Q: The starting design is an antibody Fv against a DUF4936 family protein from Aquabacterium.

Its chains are: VH: QVQLVQSGAEVKKPGASVKVSCKASGYTSRFYLIEWVRQAPRQGLEWMGEIFHLIGVARLNQKFKDRVTMTRDTSTSTVYMELSSLRSEDTAVYYCARQDILSTMEYWGQGTLVTVSS VL: DIVMTQTPLSLSVTPGQPASISCRSSQSLDDDDGVSYLYWYLHKPGQPPQLLIYEGSNRASGVPDRFSGSGSGTDFTLKISRVEAEDVGVYYCMQAYDFRLTFGGGTKVEIK

The target is: MRSLYVYYKVEPAQADALREAVYRWHQGLRNDMPGLVAALHQRADTAVPGPLTWMETYHFNGHPSAQAWAAFEQLLEAQAAGLPPGILGPRHVERFDRLHAARNHD

Backbone model:
Amino acid sequence: MRSLYVYYKVEPAQADALREAVYRWHQGLRNDMPGLVAALHQRADTAVPGPLTWMETYHFNGHPSAQAWAAFEQLLEAQAAGLPPGILGPRHVERFDRLHAARNHD
Amino acid sequence: QVQLVQSGAEVKKPGASVKVSCKASGYTSRFYLIEWVRQAPRQGLEWMGEIFHLIGVARLNQKFKDRVTMTRDTSTSTVYMELSSLRSEDTAVYYCARQDILSTMEYWGQGTLVTVSS
Amino acid sequence: DIVMTQTPLSLSVTPGQPASISCRSSQSLDDDDGVSYLYWYLHKPGQPPQLLIYEGSNRASGVPDRFSGSGSGTDFTLKISRVEAEDVGVYYCMQAYDFRLTFGGGTKVEIK
Repeated sequence: MRSLYVYYKVEPAQADALREAVYRWHQGLRNDMPGLVAALHQRADTAVPGPLTWMETYHFNGHPSAQAWAAFEQLLEAQAAGLPPGILGPRHVERFDRLHAARNHD
Repeated sequence: QVQLVQSGAEVKKPGASVKVSCKASGYTSRFYLIEWVRQAPRQGLEWMGEIFHLIGVARLNQKFKDRVTMTRDTSTSTVYMELSSLRSEDTAVYYCARQDILSTMEYWGQGTLVTVSS
Repeated sequence: DIVMTQTPLSLSVTPGQPASISCRSSQSLDDDDGVSYLYWYLHKPGQPPQLLIYEGSNRASGVPDRFSGSGSGTDFTLKISRVEAEDVGVYYCMQAYDFRLTFGGGTKVEIK
């Protein structure tokens, strides 16, 4: 299972508006793509004062082909350009393939 | 109902170009790629390339890279495959097929016969 | 490119008898979760190709349960438990493991 991690710094004064925009954006992506699991996280232990660190996470319940993954990443890049201000510096992208998973509470 | 409808059969001379259309309808999801596959007489299926219609990005089989252009018109949900510098060996039925995020080429167009003859 | 080799090239089957088609790839088609990016299509004259099996062993919607796919890694098999007249045509395996989709050479299935 492949997962995509996208992380960046966020200006605190713009965080609420940006969070709401990412929420609406993720709702649209899920409507367009069956099986998408998308979430937004904030680093828990942020030094104060200072920028926030956010991480978007993506995976699918299913197995997108190599072509589908490439298209999905291109779509994310294109649509992220339309987000409201608040992102400081680059959006970093990391790809991980799961080696194993813990069993769910059985 | 998901449908892919292709343009009609064409007869071309060597050295000409052909542009085949593929119109998508009946879709509820906006994320898909259109794959292009051809079959020459008495030969197997051959992948030519793909286009992601939402942003217009194409990925081509290197065999055809210099002769194939793929474009789209999002207002009509139509993609196009143009093959230039036609040769007799380009005589084939050309198919479009839809690739979704979790499914690969489940829905196909009806095919477009392109005949290249002098 | 990943080379896909099908055997046999043709198969003549008595109606109601089983048929088996082999597909071998030049490299593993499995991801880290053990999912095989291997697909089976039936191409009948005058019709577009029809997806039969996706990801090695899953039947596509509307495909009869007499069709089954098996295998992993580099070796895959399509079986038809009881061949019917409507099953005639050319069967192709295809890989979607990498960015360049490639098909096997095809296996023609006929009724004798």

How does the design sit?

A: Binder residues carry H: or L: for heavy or light chain, target residues have no prefix, and numbering runs sequentially along each chain. The heavy chain covers a largely nonpolar surface, including M33, F60 and the helix bearing A71 and L75. The light chain meets H63, Q67, M1 and R98. Every structure and change in binding here is predicted rather than measured. Each round is compared with the incumbent, the best design so far.

Q: What does H:F52Y+L:D32Y do to the interaction?

A: It loosens the predicted interaction. In the incumbent, H:F52 rests against A71 and L75, while L:D32 lies near the like-charged D97. The variant has no reliable pose, and neither tyrosine can be blamed separately.

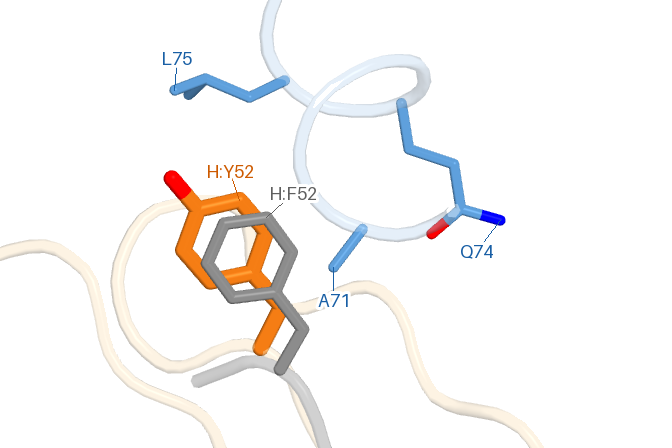
H:F52Y beside A71, Q74 and L75, with the old side chain gray, the new one orange and target residues blue. Each close-up shows one of several predicted models, with close polar atoms joined by dashes; the text goes by what most predictions agree on, which may be fewer bonds.

Q: Judge H:Q99L: does binding drop?

A: Yes, predicted binding drops sharply. H:Q99 in CDR-H3 hydrogen-bonds to S65, which a leucine side chain cannot do. That may explain the loss, though the variant's placement is uncertain.

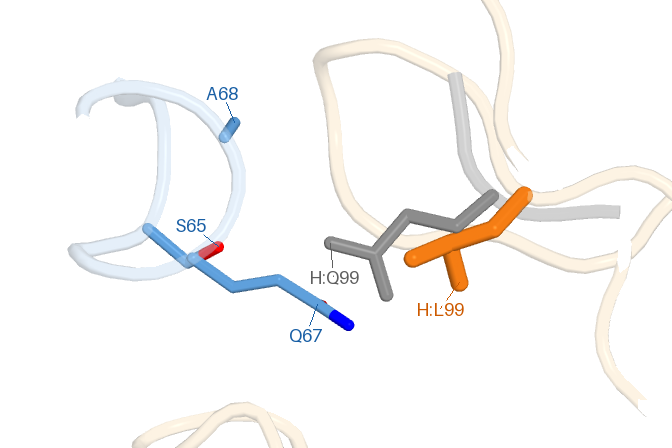
H:Q99L with target S65, Q67 and A68.

Q: Would L:A96R bind weaker than the incumbent, or stronger?

A: Weaker, the prediction says. L:A96 in CDR-L3 only grazes S65, A66 and Q67. Arginine may be too bulky there, but no dependable structure shows this.

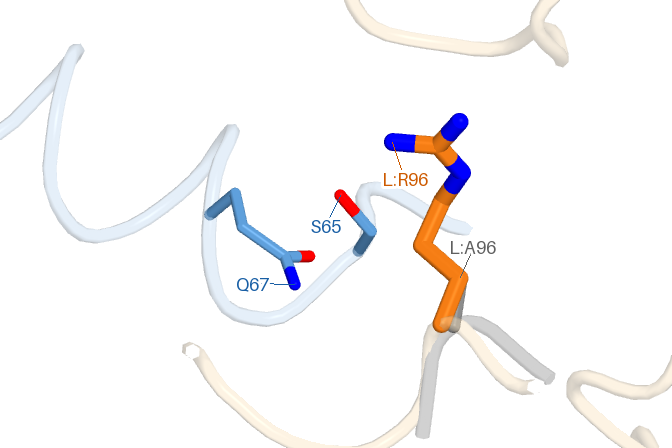
L:A96R near target S65 and Q67.

Q: How does H:L102G affect the interaction?

A: It is predicted to loosen it greatly. H:L102 lies against the target loop at G62, H63 and P64. The variant cannot be placed reliably; glycine presumably gives up that packing and makes CDR-H3 floppier.

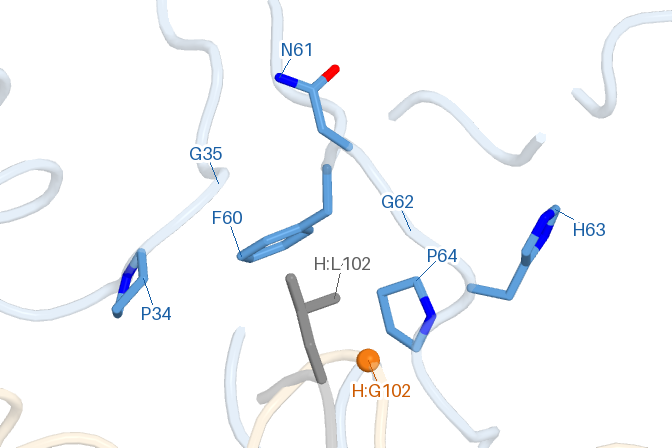
H:L102G beside target P34, F60, G62, H63 and P64.

Q: Does binding drop with H:V57D+L:D33S?

A: Yes, steeply in the model. H:V57 touches Q74, while L:D33 contacts H63, hydrogen-bonds to the M1 backbone and forms a salt bridge with R98. With no trustworthy new pose, either losing that bridge or putting charge into a packing position could be responsible.

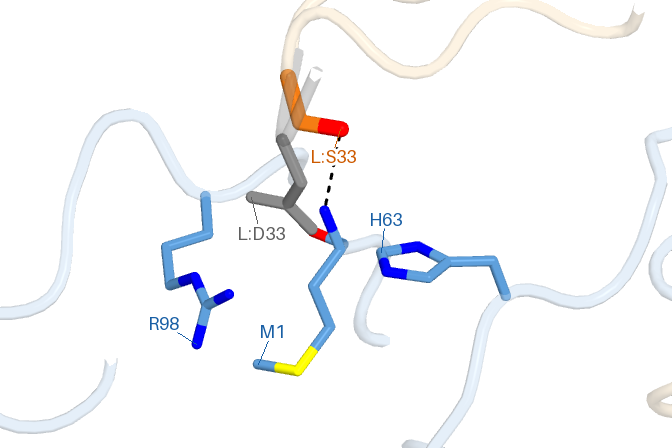
L:D33S with target M1, H63 and R98.

Q: Would H:I101M be weaker or stronger?

A: Probably neither; predicted binding is roughly equal, so isoleucine stays. H:I101 nestles among M33, F60, P64 and A68. Methionine trades M33 for F72, suggesting that this hydrophobic patch accepts more than one shape.

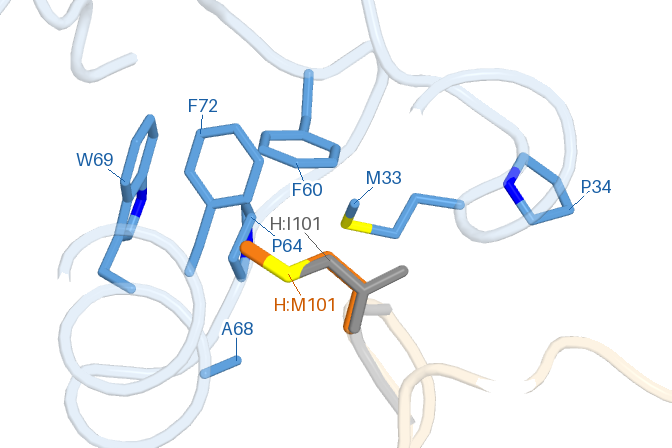
H:I101M among target M33, F60, P64, A68 and F72.

Q: What does H:I55L do?

A: It tightens the modelled interaction and becomes the incumbent. Isoleucine at this CDR-H2 position meets only Q74, whereas leucine also reaches L75 and A78. Branching farther from the backbone seems to fit the helix better.

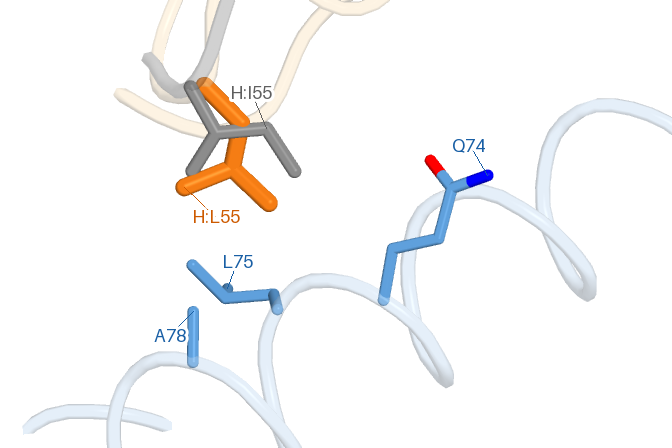
H:I55L beside target Q74, L75 and A78.

Q: Judge H:I101P: does binding fall?

A: Yes, it is predicted to fall. Proline keeps M33 and F60 but loses P64 and A68. Its compact ring probably fills the patch less well than isoleucine or methionine, and a new salt bridge from H:R30 to D32 does not compensate.

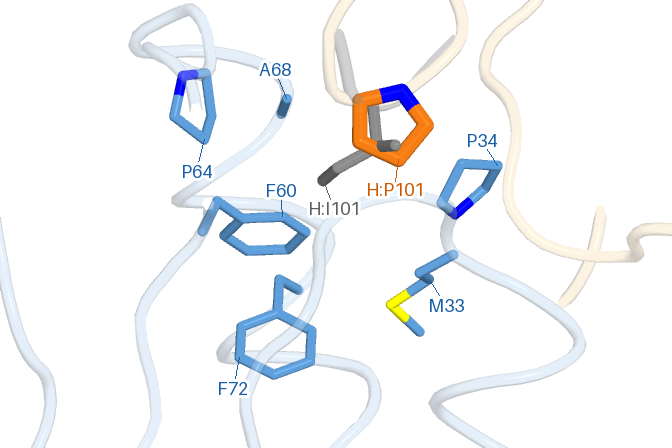
H:I101P among target M33, F60, P64 and A68.

Q: Is L:F99T weaker than the incumbent, or stronger?

A: About equal in the prediction, and it is not kept. Threonine preserves phenylalanine's contact with A66, although a backbone hydrogen bond to Q67 disappears. The aromatic ring seems dispensable at this CDR-L3 position.

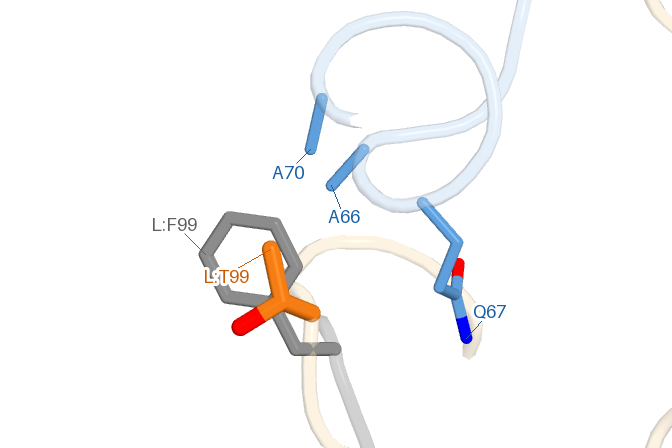
L:F99T near target A66, Q67 and A70.

Q: What does H:R30K+H:L55I do to the interaction?

A: It loosens it, as modelled. Lysine settles against D32, which arginine only brushes, while isoleucine keeps Q74 and L75 but loses A78. That fits leucine's earlier advantage, though the lysine's share is unknown.

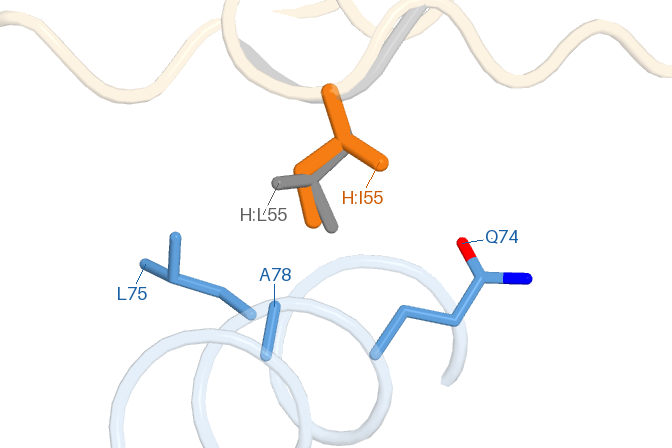
H:L55I beside target Q74, L75 and A78.

Q: Does binding drop with H:F31I+L:L101Q?

A: Yes, computed binding drops heavily. H:F31 in CDR-H1 sits among M33, A71, F72 and L75, whereas L:L101 hardly reaches Q67. Removing the ring from that hydrophobic cluster is a plausible cause, but the mutations come together and yield no convincing pose.

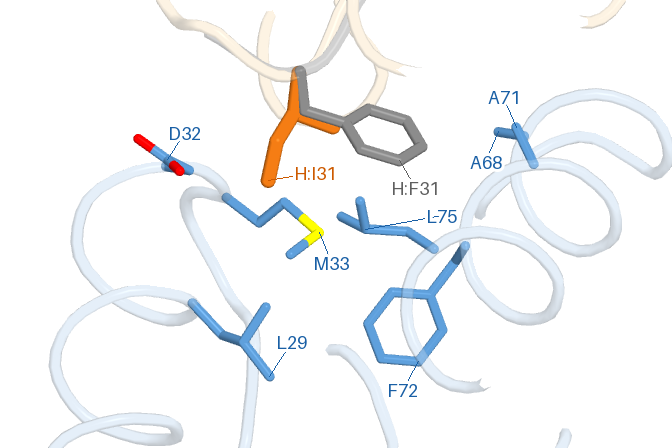
H:F31I laid onto the earlier design's pose, with target M33, A71, F72 and L75.

Q: Would H:S29Y bind weaker or stronger?

A: Stronger, by prediction, and it is carried forward. Serine hydrogen-bonds to the D32 backbone; tyrosine instead spreads across N31, D32, M33 and P34. H:R30 and H:F31 gain backbone-to-backbone hydrogen bonds with D32, and H:R30 a salt bridge to it, while H:L102 loses H63. The broad side chain may help seat all of CDR-H1.

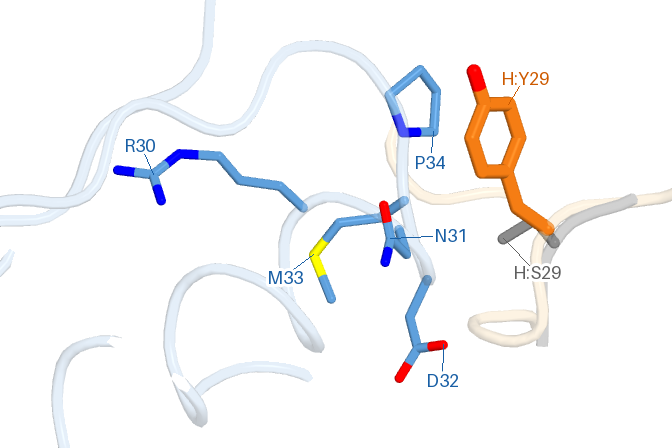
H:S29Y along target N31, D32, M33 and P34.

Q: What does H:Y29F do?

A: It loosens the predicted interaction severely, leaving no reliable pose. Only the hydroxyl is removed, so that group appears important. Tyrosine's packing along N31 to P34 does not explain why.

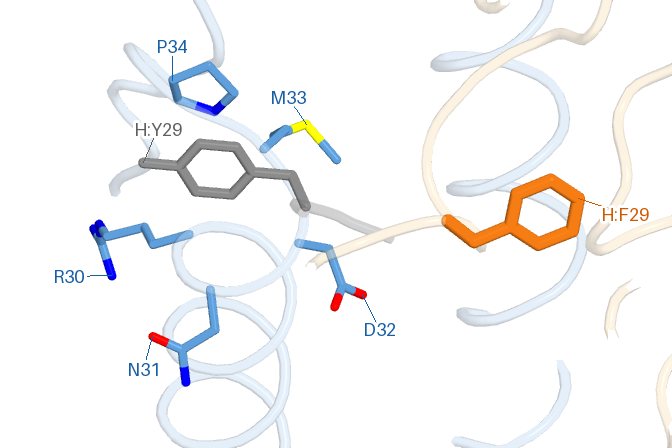
H:Y29F laid onto the earlier design's pose, with target N31 to P34.

Q: Judge H:E50Q+L:D33F: does binding drop?

A: Yes, a large drop is predicted. H:Q50 only skims Q67, where glutamate packs. L:F33 touches M1 and D97 but lacks aspartate's hydrogen bond to the M1 backbone. Elsewhere, L:Y37 loses H63, L:L101 loses Q67, and L:F99 shifts from A66 to Q67. Either acid may help position the binder.

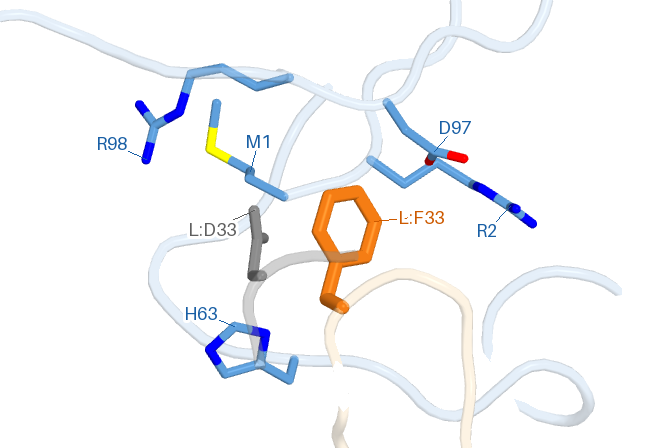
L:D33F with target M1, H63, D97 and R98.

Q: Would L:D32T+L:F99L be weaker or stronger?

A: Stronger is the expectation, and the pair joins the incumbent. L:T32 removes a negative charge near D97, lies against D97 and target L99, and hydrogen-bonds to the R98 backbone. L:L99 keeps A66, gives up A70 and makes a backbone hydrogen bond to Q67; H:Y29 loses N31. Relieved repulsion plausibly helps, but neither mutation is tested alone.

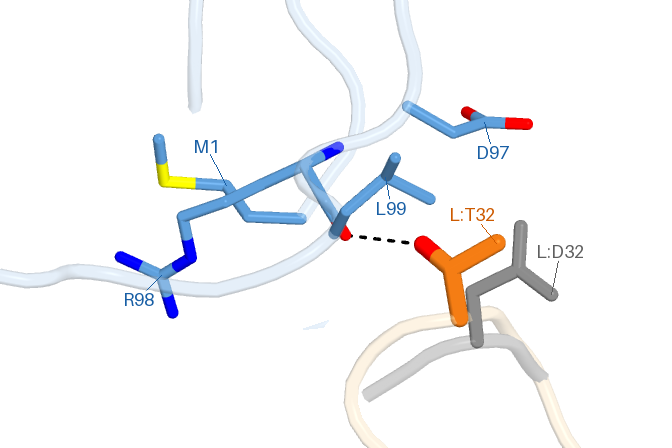
L:D32T beside target D97, R98 and L99.

Q: What does H:F52L do to the interaction?

A: Nothing notable; the modelled interaction holds, and phenylalanine stays. Leucine retains A71 but loses L75, perhaps offset by a new contact between H:L33 and Q67.

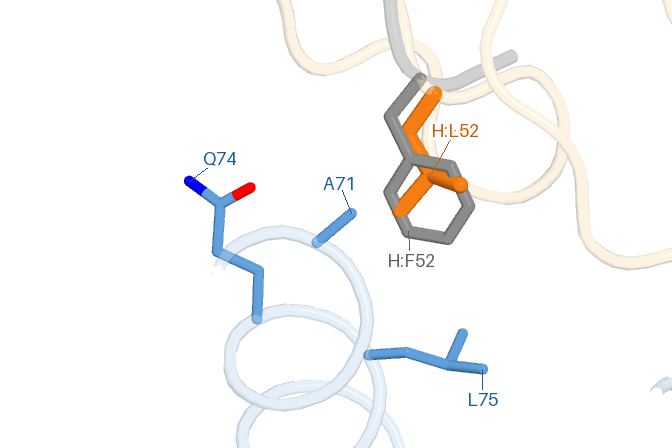
H:F52L near target A71, Q74 and L75.

Q: Does binding drop with L:L101I?

A: No, predicted binding holds steady, and the incumbent stands. Both isomers rest on Q67, and the loss of the backbone hydrogen bond from L:L99 to Q67 has little apparent cost.

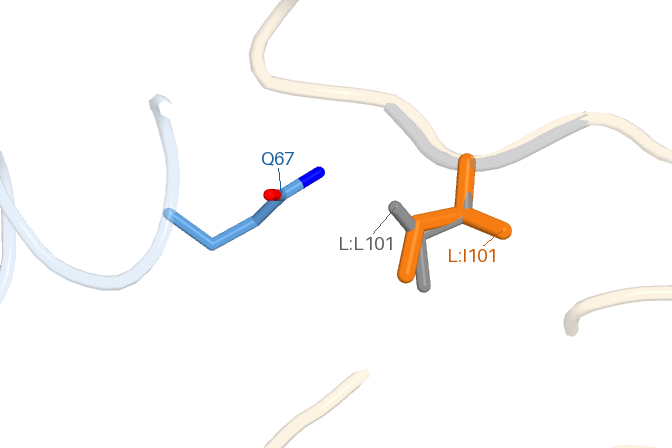
L:L101I beside target Q67.

Q: Would L:E55S+L:Y97V bind weaker or stronger?

A: Probably neither; it is computed as roughly equal and is not adopted. L:E55 in CDR-L2 touches and hydrogen-bonds to H63, while serine makes no lasting contact. L:V97, like the tyrosine, merely grazes A66. The H63 bond seems expendable, unless the mutations offset each other.

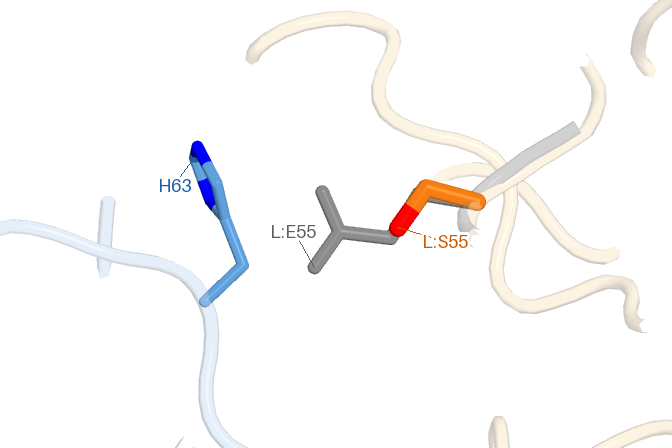
L:E55S near target H63.

Q: Which design ranks best overall?

A: The one carrying H:S29Y+H:I55L+L:D32T+L:F99L. It has a confidently modelled interface and is predicted to bind far better than the start.

Its chains are: VH: QVQLVQSGAEVKKPGASVKVSCKASGYTYRFYLIEWVRQAPRQGLEWMGEIFHLLGVARLNQKFKDRVTMTRDTSTSTVYMELSSLRSEDTAVYYCARQDILSTMEYWGQGTLVTVSS VL: DIVMTQTPLSLSVTPGQPASISCRSSQSLDDTDGVSYLYWYLHKPGQPPQLLIYEGSNRASGVPDRFSGSGSGTDFTLKISRVEAEDVGVYYCMQAYDLRLTFGGGTKVEIK

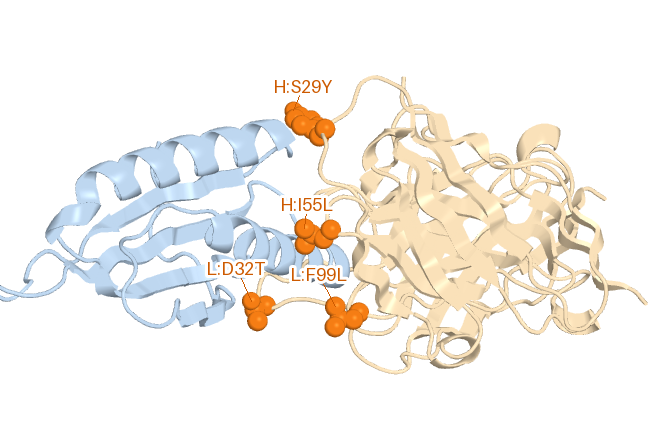
The whole final complex, target pale blue and binder pale orange, with side chains that differ from the start as orange spheres.

Q: What does this target want from a binder?

A: The predictions favor a hydrophobic center: isoleucine or methionine at H:101 against F60 and P64, leucine at H:102 on the neighboring loop, and leucine at H:55 along the helix. Around it, they favor tyrosine at H:29 over D32 to P34, and glutamine at H:99 to hydrogen-bond with S65.

Paired mutations suggest, less firmly, keeping the aromatic H:F31, the acidic L:D33 near M1 and R98, and a small neutral polar residue at L:32 near D97. There is latitude at H:52, L:99 and L:101. The predictions argue against phenylalanine at H:29, leucine at H:99, proline at H:101, glycine at H:102 and arginine at L:96.